Our target was a SpoVG family protein from Ezakiella: MEITSVNVRLMENTGKLKAVCKVVMDDELAIHELKIIEGIHGLFIAMPSRQVKDEYFDIVHPVTNTMRKKMEEAIFKAYEAELARVD

Our starting binder was an antibody Fv: VH: EVQLVESGGGLVQPGGSLRLSCAASGYILIFTHLNWVRQAPGKGLEWVGWINLRNGKTTYAADFKRRFTFSLDTSKSTAYLQMNSLRAEDTAVYYCAKIRVFMNSDASVLAVWGQGTLVTVSS VL: DIQLTQSPSSLSASVGDRVTITCSASQDIDGYLNWYQQKPGKAPKVLIYFASSLYSGVPSRFSGSGSGTDFTLTISSLQPEDFATYYCQQTYTKLLTFGQGTKVEIK

Folding the sequences together gives this model.
């Protein structure tokens, strides 16, 4: 399964949420509402989630380490490119 | 993936200075920090600090704040550790290491390490 | 700063033994604890992250458990390549710290 596009929308405020992303897999499946969040050791990616009673659950997530790494690399490369474009 | 190579270690007298380099090759993720860790001979791992590769902000362990300084040369994909007023207890292998922050959490780990460079401080 | 205390400092074991190493934190660090293996002359390697998650490529004989202040690394059946020094390390704060290490030696 391959990532065929990543769209990045930068947040303009100073909060921990840095971007909201859309990922398209194999030109066939779109995943919306991926988020780039500032943590204490750097940025990380949060998958789309839903609140049920005071807990958050992923709506979609990778199930293999290979797919996690592919998504991390593709999304952060697109984020870097978007930062460079608007700079 | 990224590879890290430290250089610049060697023999230096007490009171001297030395600049270590950490050269990155391959793709380096600038959104998670580059760390320095040292290990004295026969001793454990000691975290020195990190530098933010995007904006150059730094954090140091308390024992190193006054004598050690991190910097970046982004044109060369290289981070530096400037060490001043060196003492015998600074004798160690110095590593640079890249932290990975996992998706869906802020869990993190020093995932990629260089081979290390030896600094020996003695008369 | 968060202090991590490993126990034991060293141990001797035979191939096939079950080995248990503990790491105690000076404060609650939730699950933000990693385990590394280091062989002489080499950089450390990741074994376990976030207390119990196995890092990619690490054999399943390694496992981690614990939360809060008390953590355990277990090797279910010690192999010849497992004789090394093991370190715990916390990421709960931006000031990272390591345990003092546990050396596992052949009996």

Antibody residues carry HC or LC for the heavy or light chain, numbered sequentially along each, and residues without a prefix belong to the target. Every structure, and every gain, loss or tie in binding, was computed rather than measured.

The site combined a helical face, including Glu72, Phe76, Lys77, Glu80 and Leu83, with a strand running from Gly42 to Ala46 and the loop residue His41 just before it. CDR-H1 lay against the helix, CDR-H3 followed the strand, and both chains gathered around His41. Each trial mutated the best design so far, which we will call the parent.

We began with HC phenylalanine 31 to leucine and HC serine 105 to glycine, which left the binder's predicted grip about the same. In CDR-H1, HC Phe31 had made a backbone hydrogen bond with Leu43 and nestled among Leu43, Phe76, Tyr79, Glu80 and Leu83. The smaller leucine kept all of this except Leu83, while HC 105 only grazed Phe44 in either form. HC Arg54 gained a salt bridge to Glu38, but CDR-H3 lost some packing against Met47 and Phe44. The parent stayed.

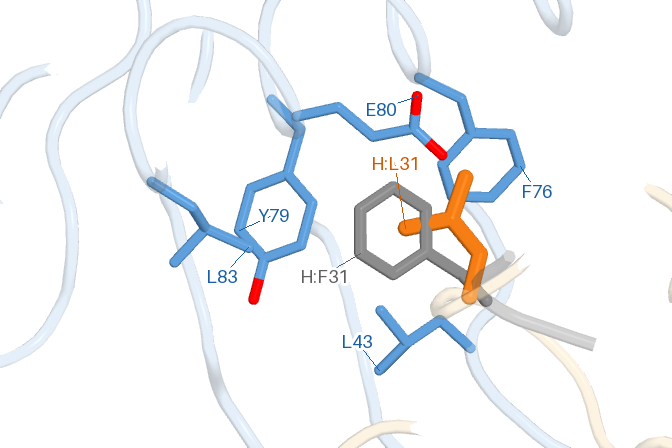
HC phenylalanine 31 to leucine among Leu43, Phe76, Tyr79, Glu80 and Leu83, with the old side chain gray, the new one orange and the target's residues blue. In every panel, a dashed line is a polar contact in that particular model; the discussion ignores those that don't recur across predictions.

With HC tyrosine 27 to leucine and HC asparagine 104 to aspartate, affinity probably sank below the parent's, and no reliable complex emerged. HC Tyr27 had rested on Lys77 and hydrogen-bonded to Glu80, while HC Asn104 had bonded to Asp58 and the backbones of Ile45 and Met47. Aspartate would put a negative charge beside Asp58, and leucine has no hydroxyl to offer Glu80, so either could have been responsible.

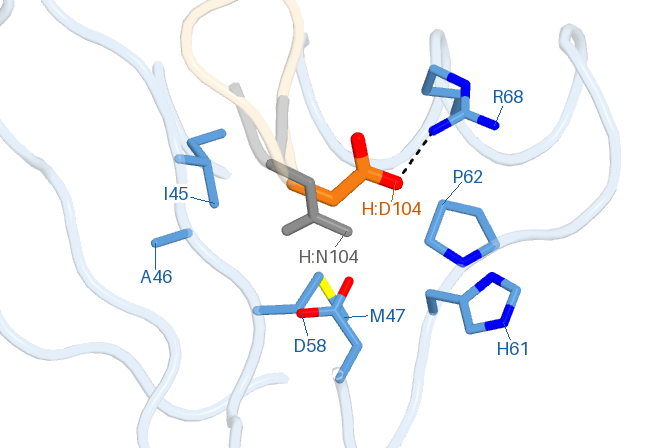
HC asparagine 104 to aspartate, with Ile45, Met47, Asp58 and nearby target residues.

Changing HC arginine 54 to tyrosine, in CDR-H2, gave a complex predicted to hold more tightly. Both side chains leaned on Leu83, and an aromatic ring plausibly made a better partner for that hydrophobic residue than a charged, flexible arginine. The gain came even though HC Tyr27 lost its bond to Glu80 and HC Met103 lost packing against Arg68 and Glu72. This became the parent.

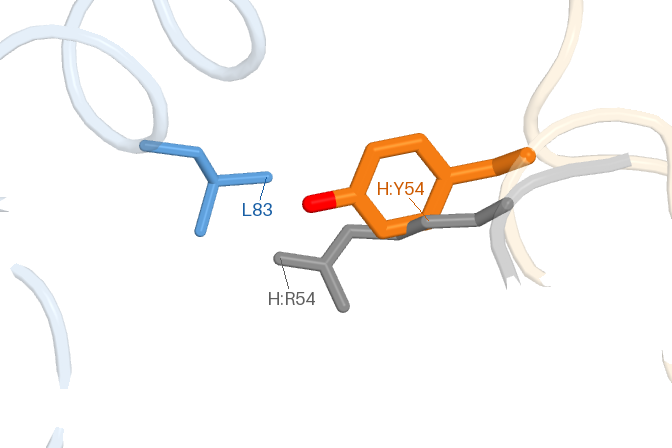
HC arginine 54 to tyrosine beside Leu83.

The next trial combined HC tyrosine 27 to tryptophan, HC phenylalanine 102 to leucine and HC aspartate 106 to glycine, and made the binder stickier in the model. The tryptophan kept the tyrosine's contacts with Glu73 and Lys77 and also reached Phe76. HC 102 remained at the fringe of Phe44, and HC 106 now merely brushed that ring. Nearby, HC Arg100 gained a hydrogen bond to Asn65 and contact with Lys69, and HC Val101 settled against Gly42, suggesting a better-seated CDR-H3. All three were carried forward, with the credit undivided.

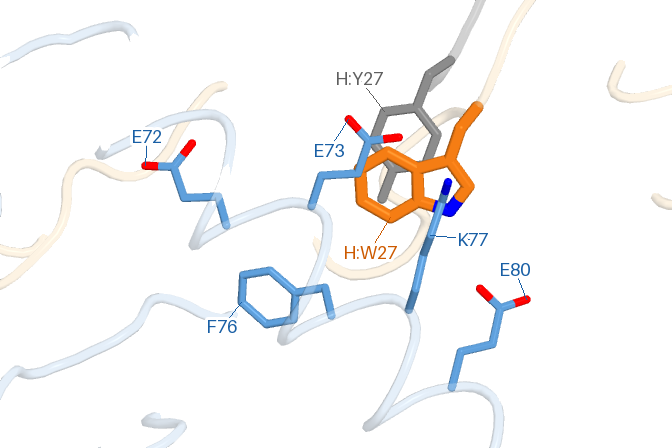
HC tyrosine 27 to tryptophan near Glu73, Phe76, Lys77 and Glu80.

For LC tyrosine 92 to phenylalanine with LC leucine 96 to phenylalanine, both in CDR-L3, the expected affinity fell below the parent's. LC 92 still only skimmed Ile40, and LC 96 still lay against His41. The contacts did not explain the loss, though a rigid ring may have crowded the space around His41.

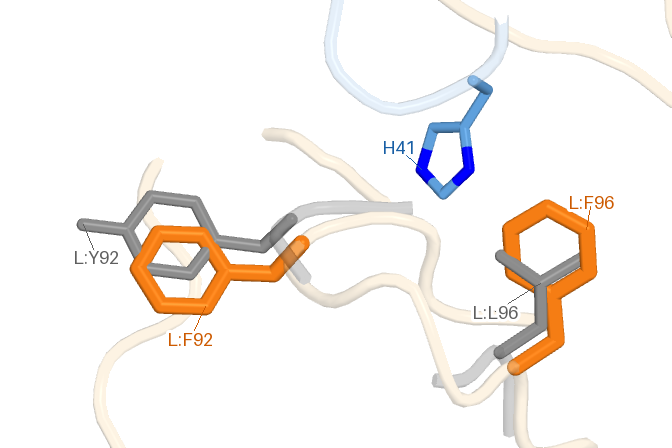
LC leucine 96 to phenylalanine and LC tyrosine 92 to phenylalanine, shown with His41.

Together, HC isoleucine 30 to valine, HC threonine 32 to alanine and LC serine 56 to threonine yielded a complex computed to bind less tightly. The shortened CDR-H1 side chains drew back from their partners, HC 30 from Glu80 and HC 32 from Gly42, while LC 56 kept its contact with Asn65. Lost packing was the likeliest explanation, although no mutation was tested alone.

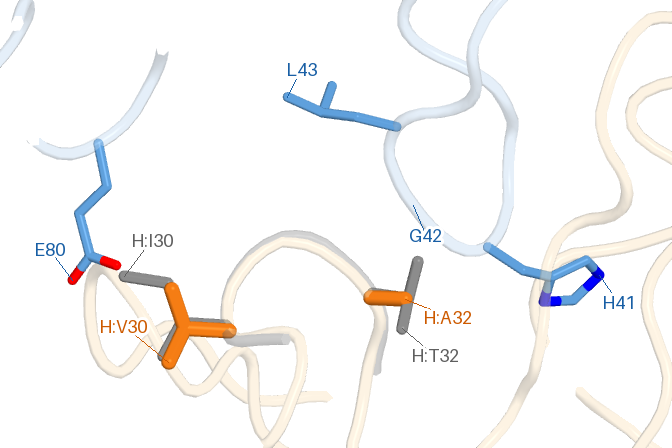
HC threonine 32 to alanine and HC isoleucine 30 to valine, with His41, Gly42, Leu43 and Glu80.

On its own, HC glycine 106 to leucine made the binder far less sticky by prediction, and the model could not place it with confidence. The glycine had scarcely met Phe44, so there was little contact to lose. Perhaps a bulky, branched side chain disturbed the shape of CDR-H3, although the position had earlier accommodated aspartate.

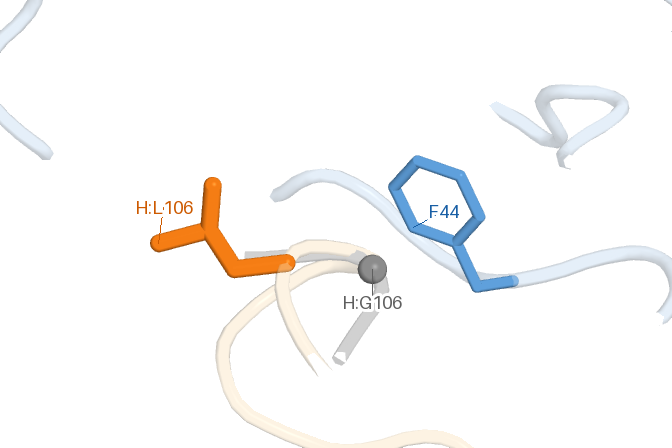
HC glycine 106 to leucine beside Phe44, with the variant laid onto the parent's pose.

We then saw HC valine 101 to isoleucine, HC glycine 106 to arginine and LC leucine 96 to valine, whose combined affinity probably dropped below the parent's. The isoleucine kept the valine's contacts with His41, Gly42 and Phe44, but the arginine found no lasting partner and LC Val96 hardly reached His41. HC Asn104 also lost its hydrogen bonds to the backbones of Ile45 and Met47. Extra bulk in CDR-H3 may have nudged the loop off the strand.

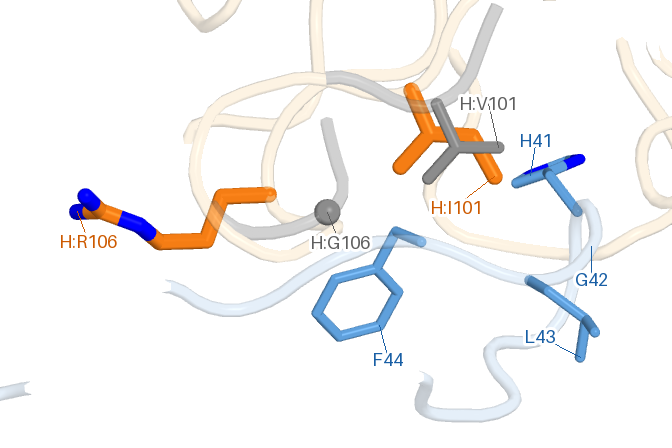
HC valine 101 to isoleucine and HC glycine 106 to arginine, with His41, Gly42, Leu43 and Phe44.

The variant with HC tryptophan 27 to glycine, HC methionine 103 to leucine and LC lysine 94 to tyrosine was predicted to bind far less tightly, with no dependable docking. Glycine removed the ring that had covered Glu73, Phe76 and Lys77. HC Met103 had reached among Ile45, Met47, Pro62 and Arg68, where a shorter, branched leucine might fit poorly. LC Lys94 had been only marginally in touch with Ile40 and His41, but the three effects could not be separated.

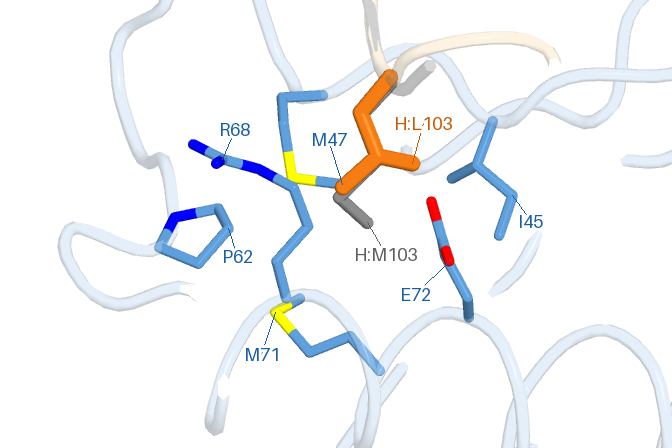
HC methionine 103 to leucine among Ile45, Met47, Pro62, Arg68, Met71 and Glu72.

Taking HC leucine 29 to phenylalanine weakened the modelled grip. Both residues sat against Phe76, so the larger ring won no new partner. Pairing aromatic rings can be favorable, but this spot in CDR-H1 may have lacked the room.

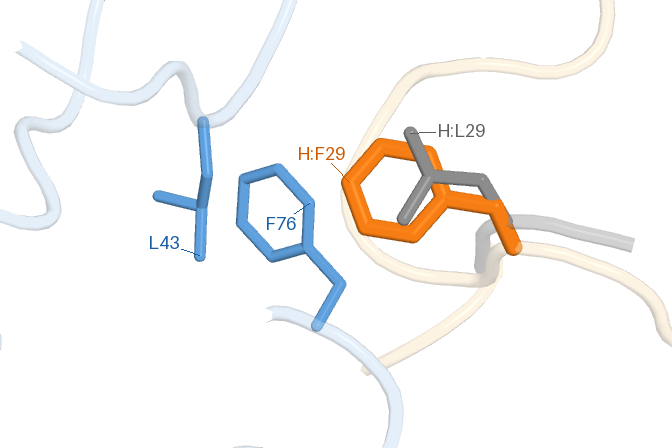
HC leucine 29 to phenylalanine near Leu43 and Phe76.

With HC methionine 103 to aspartate and LC threonine 93 to asparagine, the computed affinity sank far below the parent's, and the binding position became uncertain. Aspartate put a short, charged group where methionine had lain against Ile45, Met47 and Pro62, likely a costly exchange even with Arg68 nearby. LC Thr93 had shared a hydrogen bond with His41 involving the backbone, and its replacement may also have contributed.

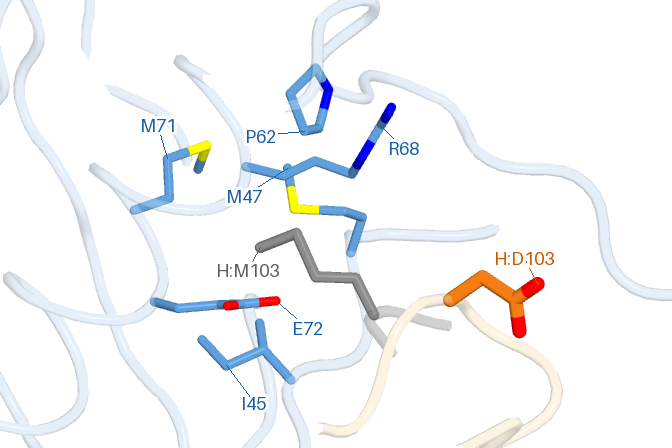
HC methionine 103 to aspartate among Ile45, Met47, Pro62 and Arg68, with the variant laid onto the parent's pose.

Next came HC tryptophan 27 to tyrosine and HC leucine 29 to asparagine, and this complex was expected to bind more tightly. The restored tyrosine kept Glu73 and Lys77 but gave up Phe76, which HC Asn29 touched just as the leucine had. The contacts offered no clear reason for the gain, though smaller side chains may have let CDR-H1 sit more comfortably. The pair passed into the new parent.

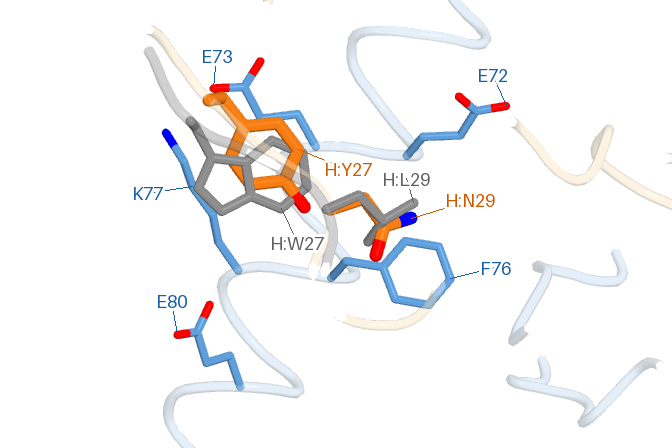
HC tryptophan 27 to tyrosine and HC leucine 29 to asparagine, with Glu73, Phe76, Lys77 and neighboring target residues.

Combining HC tyrosine 27 to glycine with HC phenylalanine 31 to leucine left the binder far less sticky in the prediction, without a trustworthy pose. Leucine at HC 31 had been tolerated in the first trial, so suspicion fell on stripping the ring from Glu73 and Lys77. Still, the background had changed, and the two losses may have compounded.

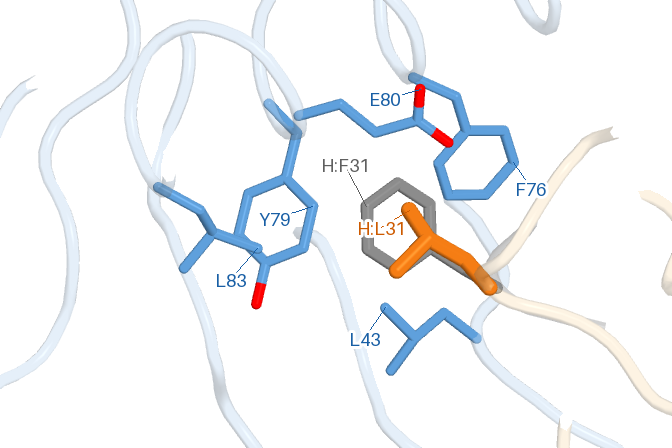
HC phenylalanine 31 to leucine among Leu43, Phe76, Tyr79, Glu80 and Leu83.

After HC tyrosine 27 to arginine alone, affinity probably fell below the parent's. The arginine still lay along Lys77, but it lost Glu73 and brought its positive charge close to the lysine's. That repulsion and the missing ring apparently outweighed a new contact between HC Met103 and Met71.

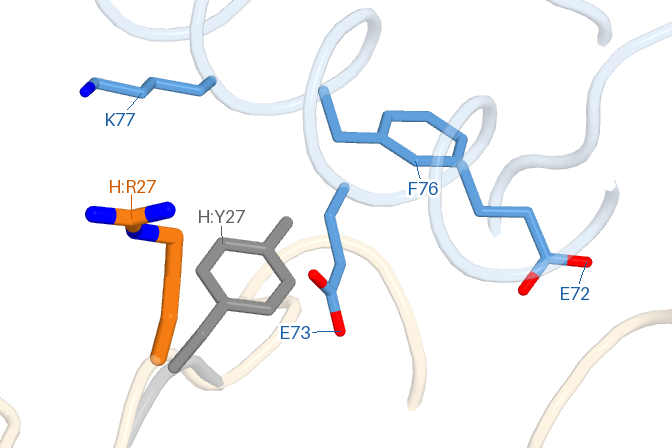
HC tyrosine 27 to arginine near Glu72, Glu73, Phe76 and Lys77.

The combination of HC phenylalanine 31 to methionine, HC leucine 102 to phenylalanine and LC threonine 91 to leucine was computed to bind far less tightly, and no convincing arrangement was found. It replaced the ring lodged between Leu43 and the helix with a flexible chain, enlarged a residue at the edge of Phe44, and altered one that hydrogen-bonded to His41. Any of these could have mattered.

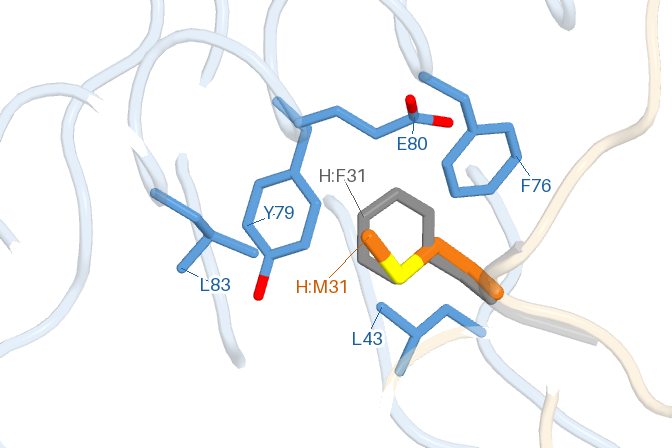
HC phenylalanine 31 to methionine among Leu43, Phe76, Tyr79, Glu80 and Leu83.

By itself, HC leucine 102 to phenylalanine lowered the binder's predicted hold. The ring made only glancing contact with Phe44 and Glu72. Although HC Ile99 gained contact with His41, HC Arg100 lost its bond to Asn65 and HC Val101 left Gly42. Both of those interactions had appeared when the leucine was introduced, suggesting that it helped by positioning its neighbors.

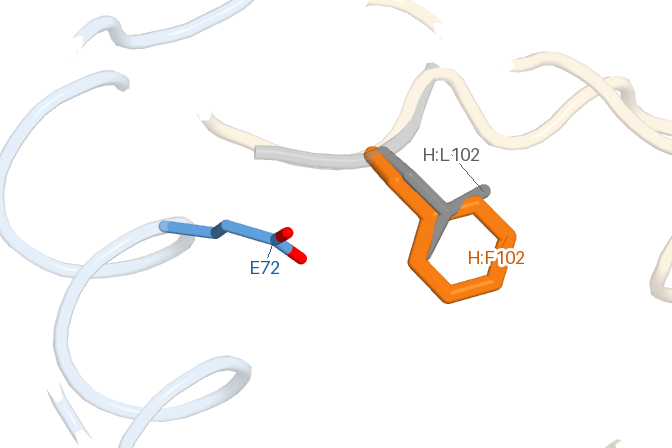
HC leucine 102 to phenylalanine near Glu72.

With LC threonine 91 to aspartate, the modelled affinity dropped far below the parent's, and the complex could not be placed reliably. The threonine's hydrogen bond to His41 involved the backbone, so it might have been expected to survive. Presumably the side chain helped shape this part of CDR-L3, and a charge in such close quarters disturbed it.

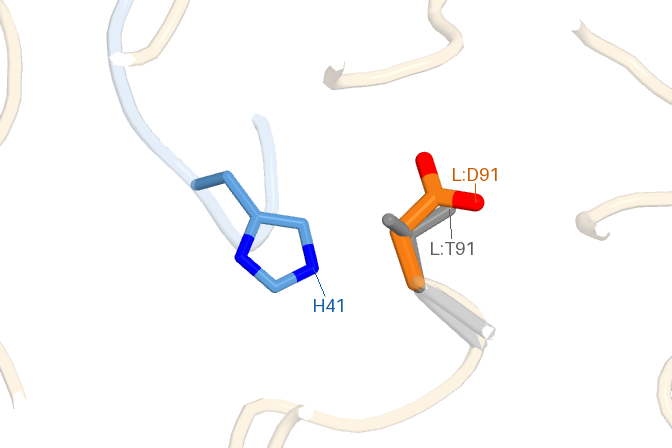
LC threonine 91 to aspartate beside His41, with the variant laid onto the parent's pose.

The best design therefore came from the twelfth trial. It carried HC Asn29, HC Tyr54, HC Leu102 and HC Gly106, with HC 27 back at tyrosine. It had a confidently modelled interface and was predicted to bind far better than the start.

Its sequence was: VH: EVQLVESGGGLVQPGGSLRLSCAASGYINIFTHLNWVRQAPGKGLEWVGWINLYNGKTTYAADFKRRFTFSLDTSKSTAYLQMNSLRAEDTAVYYCAKIRVLMNSGASVLAVWGQGTLVTVSS VL: DIQLTQSPSSLSASVGDRVTITCSASQDIDGYLNWYQQKPGKAPKVLIYFASSLYSGVPSRFSGSGSGTDFTLTISSLQPEDFATYYCQQTYTKLLTFGQGTKVEIK

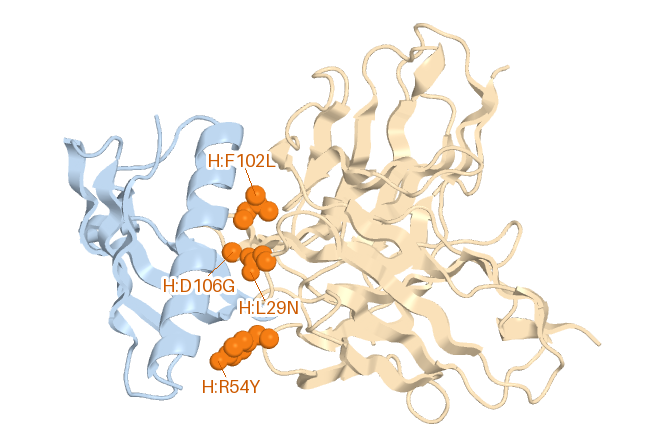
The whole final complex, with the target pale blue, the binder pale orange and the side chains that differ from the start as orange spheres.

So what did this target want? Along the helix, the predictions favored an aromatic ring at HC 27 against Glu73 and Lys77, a modest side chain at HC 29 beside Phe76, and tyrosine at HC 54 on Leu83. They favored a large hydrophobic residue at HC 31, where phenylalanine persisted and leucine was tolerated once. Along the strand, they favored a compact leucine at HC 102 and glycine at HC 106, in a loop where HC Arg100 paired with Glu72, HC Met103 lay against Ile45, Met47 and Pro62, and HC Asn104 bonded to the target's backbone and Asp58. Around His41, the original LC Thr91, LC Thr93 and LC Leu96 remained the preferred set.

The clearest things to avoid were positive charge at HC 27, phenylalanine at HC 29 or HC 102, leucine at HC 106 and aspartate at LC 91. Less certainly, because the mutations came in groups, the predictions also argued against removing the HC 27 ring, trimming HC 30 and HC 32, and placing negative charge at HC 103 or HC 104.